Mutations in a minibinder against a GMP phosphodiesterase delta subunit domain

The target was a metazoan GMP phosphodiesterase delta subunit domain-containing protein.

Target sequence: MWFSFRMASTFVFLLPARVPKKILKCKAVSRELNFSSTEQMEKFRLEQKVYFKGQCLEEWFFEFGFVIPNSTNTWQSLIEAAPESQMMPASVLTGNVIIETKFFDDDLLVSTSRVRLFYV

Starting binder sequence: QEDEDETEEERLNRLRTITFDSRILAVADDGSELTIEEPMTIVYRRNGERIEVTAGAALAAVTLAVALRRRR

The predicted pose of the binder on its target:
């Protein structure tokens, strides 16, 4: 599901996403963002907040840095999970977790997205 | 530099695009693998008026639910 900001401000601001519940049993996740930008960016970065039932439990910061216009870039992150004994079960998390992602170029907010997670 | 004739208004209003292919690879304790691939496009202006985000942003968000108790 996706929308254009120019087209309609009435598209869903909060998108649902279904993810396999077994992801909660993974020791680590590798995230690879392969991207290009039509414009130079001085300090491309992102911030993510994890909300559970409206309470922010975690905030994450990732920085890529300088981006050459129209270059091909790889942004790799390795994210290690907490021990399984410390993870909330899927039945508790599903429908109650919202991930807010903000992309920036230095101090310029580029985009904001909010996603509600369903563990299936 | 490349565009000395561009006005400040034109610069602030020029459409800028970031295109992603995102890939999430996770390996479970039993050795099984989970791979999720989603394209993503962000369209914006430096004046902040236009933001377009596709399904890929949801996948980038999902990886953080695994790491709720530890950071790197």
């Amino acid at each position: 599901m996706w929308f254009s900001f120019r087209m309609a401000s009435t598209f869903v601001f909060l998108l649902p996403a279904r993810v396999p519940k077994k992801i909660l049993k993974c020791k680590a996740v590798s995230r690879e963002l392969n991207f290009s930008s039509t414009e130079q960016m001085e300090k491309f970065r992102l911030e993510q907040k994890v909300y559970f039932k409206g309470q922010c439990l975690e905030e994450w910061f990732f920085e890529f840095g300088f981006v050459i216009p129209n270059s091909t870039n790889t942004w790799q992150s390795l994210i290690e999970a907490a021990p399984e004994s410390q993870m909330m079960p899927a039945s508790v998390l599903t429908g109650n977790v919202i991930i807010e992602t903000k992309f920036f170029d230095d101090d310029l907010l580029v985009s904001t997205s909010r996603v509600r997670l369903f563990y299936v | 530099q490349e565009d000395e004739d561009e006005t400040e208004e034109e610069r602030l209003n020029r459409l800028r695009t970031i295109t992603f292919d995102s890939r999430i690879l996770a390996v479970a304790d039993d050795g099984s693998e989970l791979t999720i691939e989603e394209p993503m496009t962000i369209v914006y202006r430096r004046n902040g008026e236009r933001i377009e985000v596709t399904a890929g942003a949801a996948l980038a968000a999902v990886t953080l639910a695994v790491a709720l108790r530890r950071r790197r």

Every structure and effect described here came from a computed model of the interface, not from measurement.

The first mutant was F20L+I36M. In the starting binder, Phe20 on the first strand lay against target Leu33, Phe35, Phe44 and Phe103, while Ile36 on the second had no consistent partner. According to the model, the pair probably raised affinity, and it became the baseline. Leu20 kept target Phe35 and Phe103, and Met36 reached target Val19. Leucine may have fitted the aromatic patch more easily, but neither mutation was tested alone.

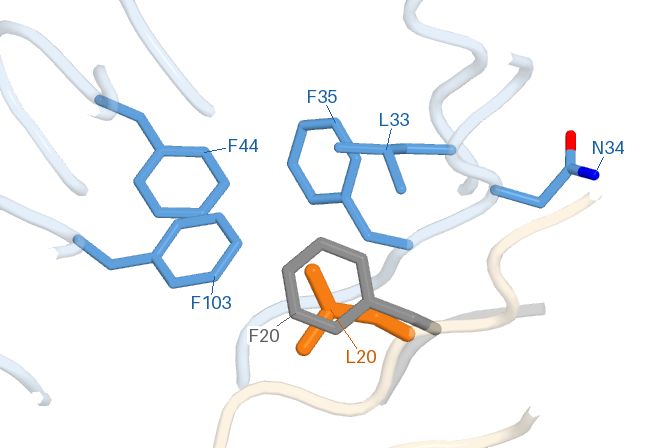
F20L near target Leu33, Phe35, Phe44 and Phe103, with the old side chain gray, the new one orange and target residues blue. The close-ups each come from a single predicted structure, whose polar contacts are dashed; the description keeps to bonds found in a majority of the models.

In I24S+E52T, first-strand Ile24 had rested on target Arg31, and third-strand Glu52 had grazed target Trp2, Ser4 and Phe5. Predicted binding was essentially unaffected, so the baseline stayed. Ser24 only brushed target Val29 to Arg31, and Thr52 had no lasting contact, suggesting that neither original side chain was essential.

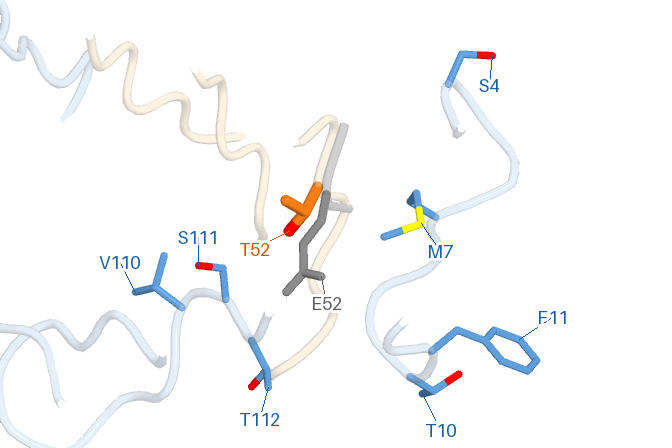
E52T, shown with target Ser4, Met7, Val110 and Ser111.

V27W+D29Q replaced first-strand Val27, which skimmed target Cys26 to Ala28, and loop residue Asp29, which sat near the like charge of target Glu84. The mutant was predicted to bind worse and was set aside. Trp27 formed backbone hydrogen bonds with target Lys27 and Ala28 and covered Ala28 to Ser30, while Gln29 removed the repulsion. Binder Arg23, however, lost its salt bridge to target Glu32. Accommodating the bulky indole may have cost more along the strand than it gained locally.

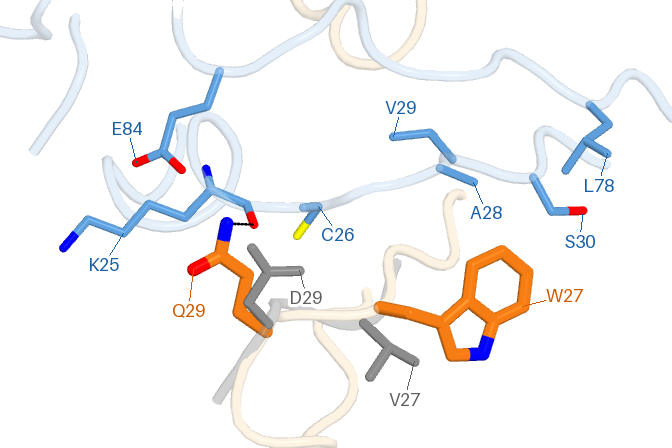
V27W+D29Q beside target Lys25, Ala28, Val29, Ser30 and Glu84.

V53L+R72N altered third-strand Val53, lightly touching the target's N-terminal residues, and terminal Arg72, salt-bridged to target Glu80. Computed affinity roughly matched the baseline, which was retained. Leu53 grazed target Thr112 and Ser113, and Asn72 had no stable partner. A salt bridge at a mobile chain end was probably worth little.

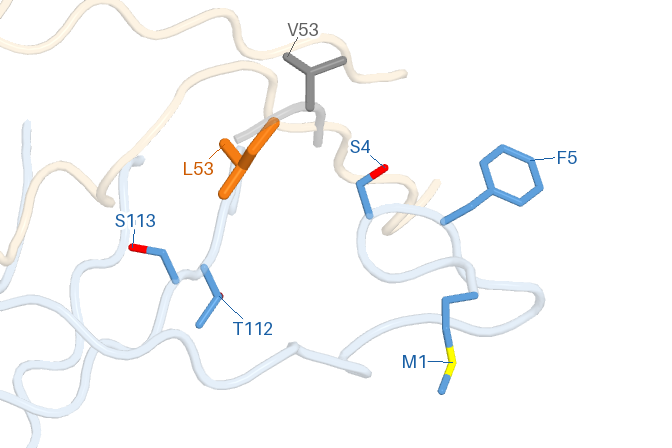
V53L with target Ser4, Phe5, Thr112 and Ser113.

V53W+G56S changed the same valine along with loop residue Gly56, which lay just within reach of target Val115. The pair was expected to leave the complex about as stable, and was not kept. The binder shifted its pose, yet Trp53 only skimmed target Arg6 and Phe13, and Ser56 remained marginal. The larger ring apparently found no pocket to fill.

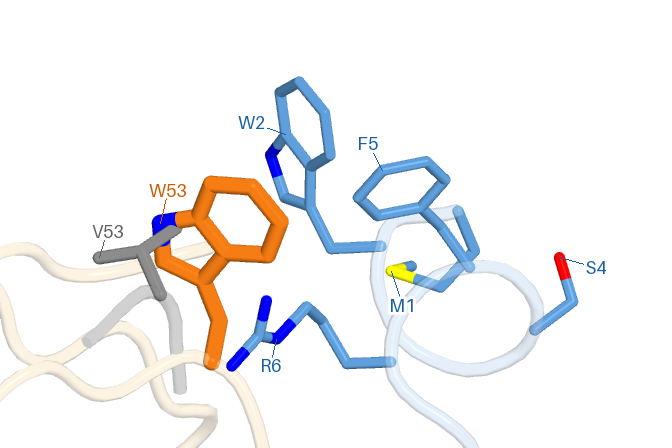
V53W near target Trp2, Ser4, Phe5 and Arg6.

In A55G+V62S, loop residue Ala55 had leaned on target Leu15, and Val62 in the second helix on target Val29 and Ile79. The modelled binder probably held the target more tightly, and this mutant became the baseline. Gly55 largely released target Leu15, while Ser62 hydrogen-bonded to target Arg31. Elsewhere, binder Thr19 gained a hydrogen bond to target Ser36. A smaller helix residue or a more flexible loop may have let the binder settle better.

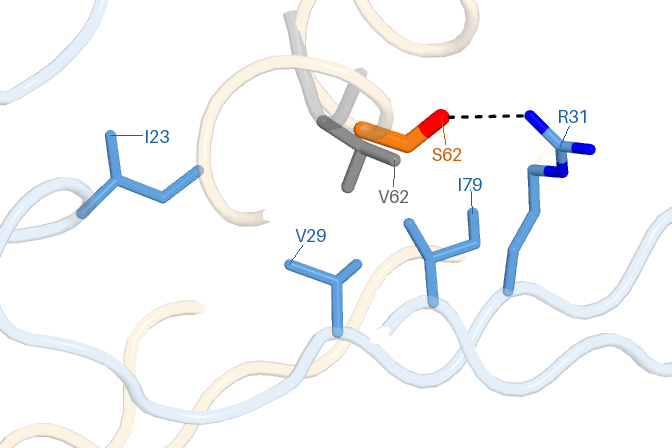
V62S among target Ile23, Val29, Arg31 and Ile79.

I18K+R50K exchanged first-strand Ile18, nestled against target Met41 and Phe44, and third-strand Arg50, lying across target Val110 and Ser111. The model indicated that affinity probably fell sharply, and the baseline stood. The mutant could not be placed reliably on the target. Since arginine to lysine is conservative, the likelier cause was a charge introduced at the hydrophobic site of Ile18.

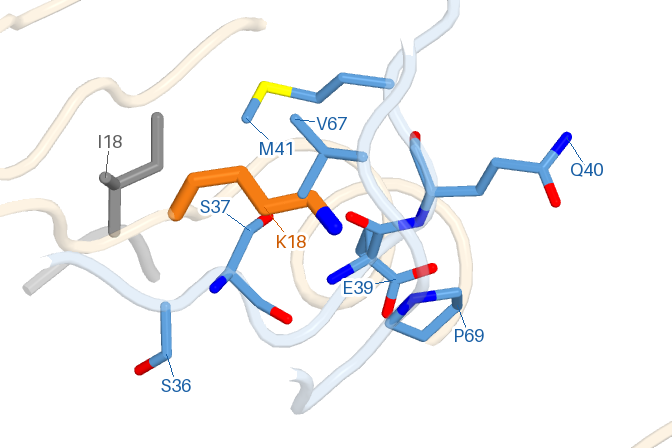
I18K laid onto the earlier design's pose, with target Ser36, Ser37, Glu39 and Met41.

M36S+V66M involved binder Met36, by now only brushing target Ile23, and Val66 in the C-terminal loop, which touched target Trp60 and Ile79 and shared a backbone hydrogen bond with Ala82. Under these mutations, predicted binding was about the same, and neither was kept. Ser36 hydrogen-bonded to target Trp2, while Met66 retained only target Trp60. The gain and losses may have offset each other.

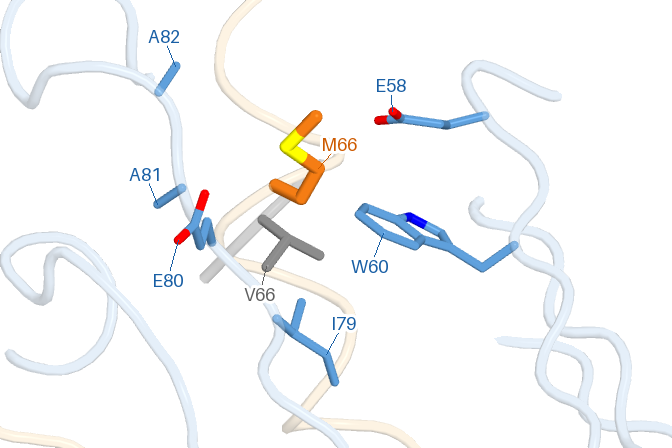
V66M beside target Trp60, Ile79 and Ala82.

In V53Y+A67R, binder Val53 had grazed target Ser111, and loop residue Ala67 had rested on target Val50. The mutant was predicted to bind no differently and was not adopted. Tyr53 met target Phe13 and Ser111 and hydrogen-bonded to Ser113, and Arg67 formed a salt bridge with target Glu58. Binder Leu64 also swapped partners, so the interface may have been rearranged more than reinforced.

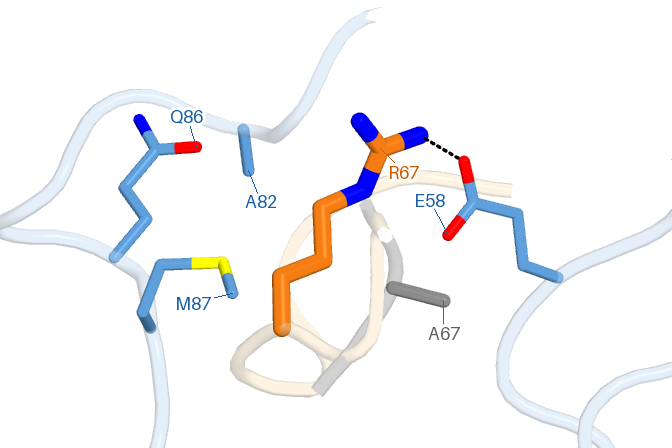
A67R with the old binder laid onto the new pose, near target Glu58, Ala82 and Gln86.

L25H+E49G changed first-strand Leu25, paired through its backbone with target Ser30, and third-strand Glu49, which had no regular target contact. Modelled affinity was level with the baseline, which remained in place. His25 kept the same hydrogen bond, presumably because main-chain pairing can accommodate different side chains.

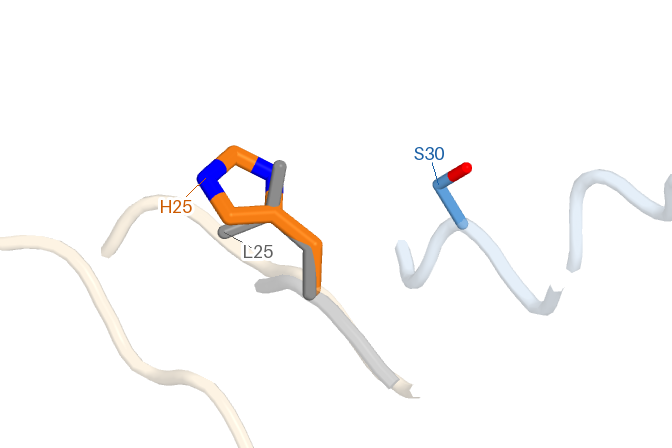
L25H next to target Ser30.

R46V+R50P removed two binder arginines. Loop residue Arg46 had formed a salt bridge with target Asp105 and touched Leu108, while Arg50 had covered target Val110 and Ser111. The expected strength of the complex was little changed, and the baseline was kept. Val46 still touched target Leu108, and Pro50 target Ser111, so neither positive charge appeared necessary.

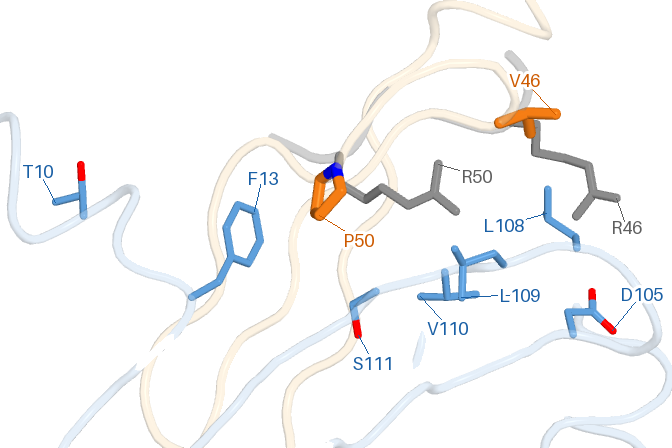
R46V+R50P with target Asp105, Leu108, Val110 and Ser111.

E38M+I42H lay on the binder's second strand, where Glu38 had no steady partner and Ile42 pressed against target Phe103 and Ser111. By prediction, the binder probably held far less tightly, and the mutant was dropped. Met38 remained out of contact. His42 kept both neighbours and added a hydrogen bond to target Ser111, while binder Thr19 lost one to target Ser36. A polar imidazole was plausibly a poor substitute for isoleucine beside the phenylalanine ring, although its effect was not isolated.

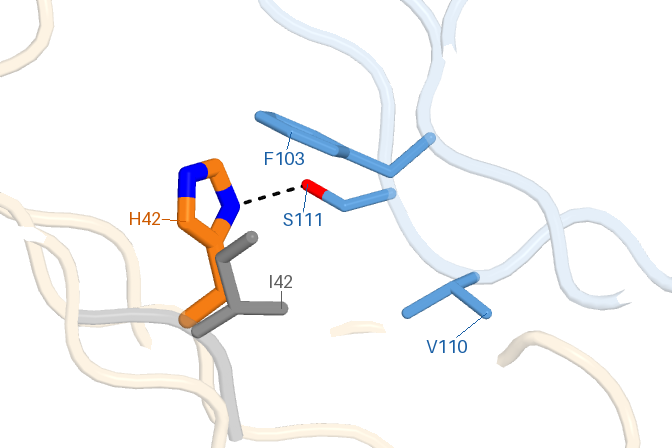
I42H against target Phe103, Val110 and Ser111.

A61F+T63Y enlarged two residues of the second helix: Ala61, which touched target Val19, and Thr63, which touched target Gln48 and Ile99. In the model, the pair probably lowered affinity, so it was not carried forward. Phe61 found no lasting contact, and Tyr63 kept only target Ile99. The space around this helix seemed ill suited to two added aromatic rings.

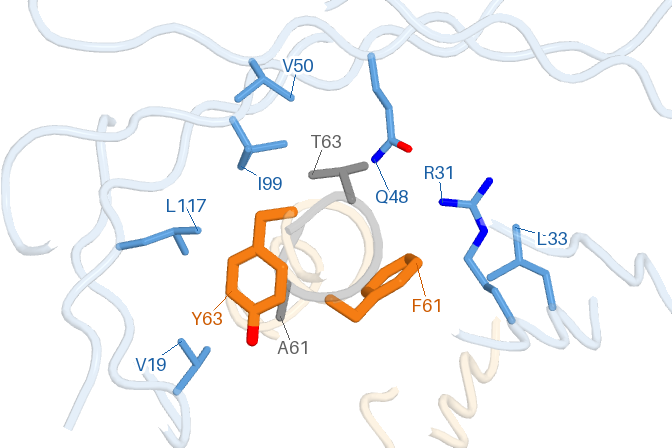
A61F+T63Y among target Val19, Gln48 and Ile99.

In R50L+L64A, binder Arg50 had lain on target Val110 and Ser111, and second-helix Leu64 on target Leu24, Leu117 and Tyr119. Predicted binding was better, and the mutant became the baseline. Leu50 kept only target Ser111, and Ala64 only target Tyr119. However, binder Ile24 gained target Val29, Met36 regained target Val19, and Asp29 formed a backbone hydrogen bond with target Lys25. Trimming the helix may have let the strands seat more closely, though Leu50 could also have contributed.

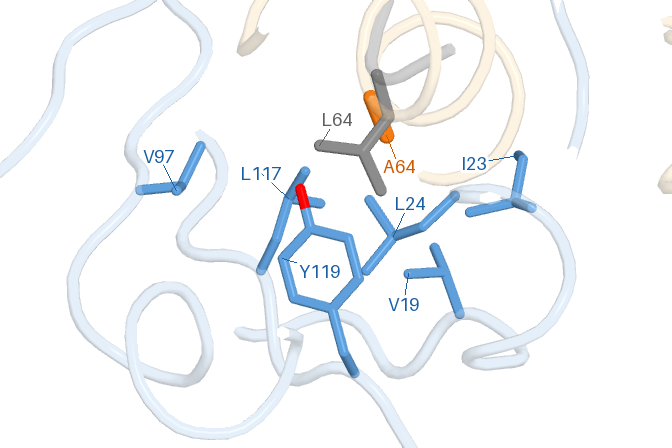
L64A near target Leu24, Leu117 and Tyr119.

S62A+A65L replaced binder Ser62, hydrogen-bonded to target Arg31, and loop residue Ala65, which touched target Ile23. The mutant was computed to bind much as before and was not retained. Ala62 stayed against target Arg31 without the hydrogen bond, and Leu65 spread over a patch including target Ile23, Leu24, Val29 and Met87. Either the new packing compensated, or small size mattered more than the hydroxyl at position 62.

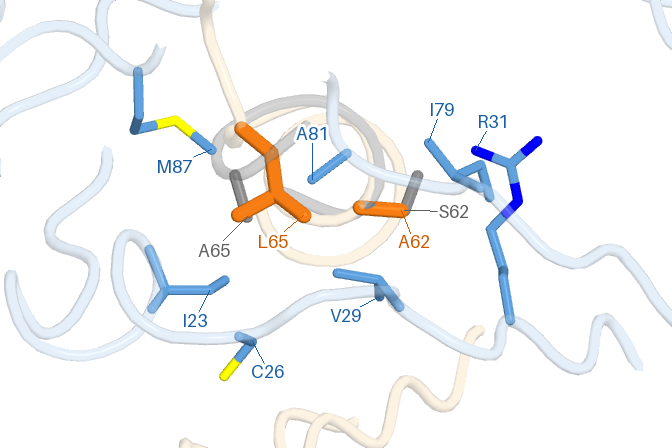
S62A+A65L with target Ile23, Val29, Arg31, Ala81 and Met87.

I18E+T19L altered neighbours on the first strand. Ile18 had contacted target Met41 and Phe44, and Thr19 had made backbone and side-chain hydrogen bonds with target Ser36. Predicted affinity dropped far below the baseline, which stood. No dependable bound arrangement emerged. As with lysine, a charge at position 18 was the likely problem, though losing the threonine hydroxyl may have added to it.

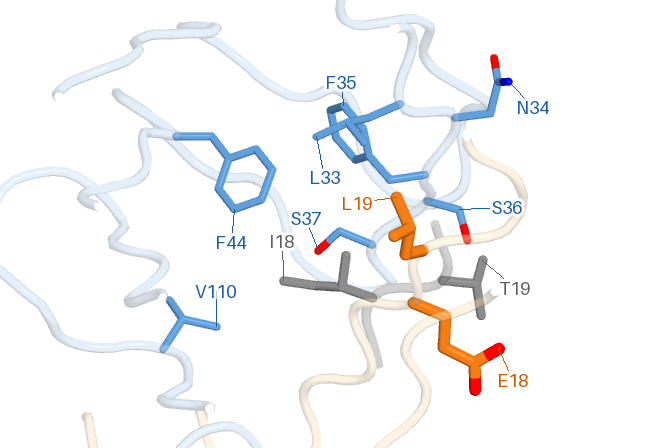
I18E+T19L beside target Phe35, Ser36 and Phe44.

In L34M+A57G, second-strand Leu34 had rested on target Pro20, Lys22 and Ile23, and second-helix Ala57 had skimmed target Ala17. The mutations were expected to leave the complex about as strong, and were not kept. Both new residues had the same partners as the old, and methionine presumably supplied a similar nonpolar surface.

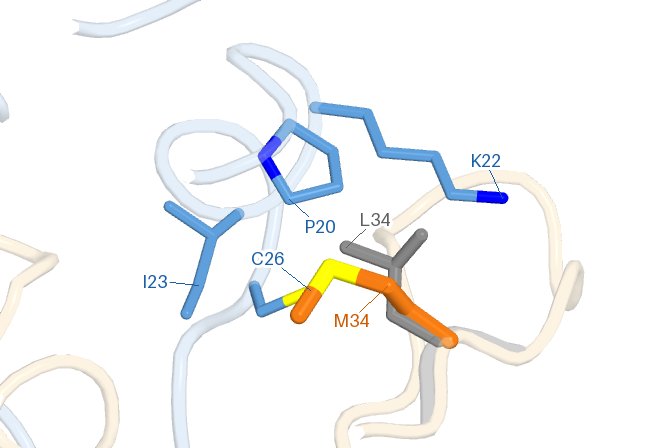
L34M against target Pro20, Lys22 and Ile23.

M36F+R71M changed binder Met36, in contact with target Val19, and tail residue Arg71, which grazed target Glu58. The modelled binder probably held just as tightly, and the baseline stayed. Phe36 moved onto target Pro20 and Ile23, and Met71 onto target Leu57 and Met88, while binder Ile24 lost target Val29. Together with the serine mutant, this suggested that position 36 was permissive.

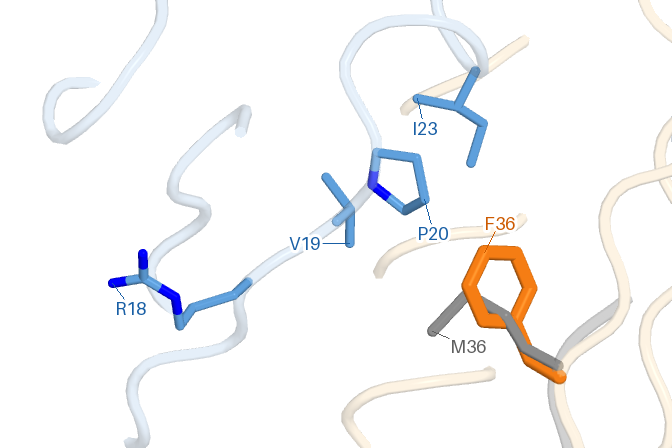
M36F near target Val19, Pro20 and Ile23.

The best design overall carried F20L+I36M+R50L+A55G+V62S+L64A and was predicted to bind far better than the start, with a confidently modelled interface.

Final binder sequence: QEDEDETEEERLNRLRTITLDSRILAVADDGSELTMEEPMTIVYRRNGELIEVTGGAALAASTAAVALRRRR

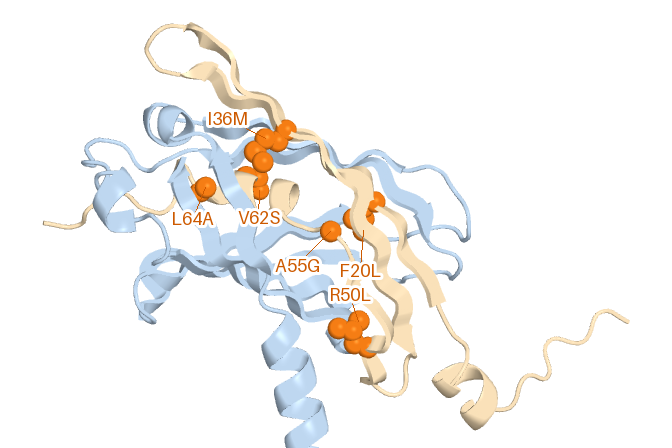
The whole final complex, with the target pale blue, the binder pale orange and side chains that differ from the start as orange spheres.

The predictions favored a binder whose first strand paired with the target's strand, using the backbones of binder residues 17, 19, 21, 23 and 25 against the stretch from target Thr38 to Ser30. Alongside that pairing, they favored aliphatic side chains: Ile18 against target Met41 and Phe44, Leu20 against target Phe35 and Phe103, and Ile42 against target Phe103. All the largest predicted losses came in mutants that put a charged or polar residue at binder position 18 or 42.

In and just before the second helix, the predictions favored small residues, namely Gly55, Ala61, serine or alanine at 62, Thr63 and Ala64. Beyond them, binder Val66 and Leu68 covered nonpolar target residues including Trp60 and Val50. Mutants with aromatic rings at binder positions 61 and 63, or with tryptophan at 27, were disfavored, while those adding contacts at 53, 65, 67 or 71 brought no predicted benefit. Because the mutations came in pairs, each of these single-position preferences remained an inference.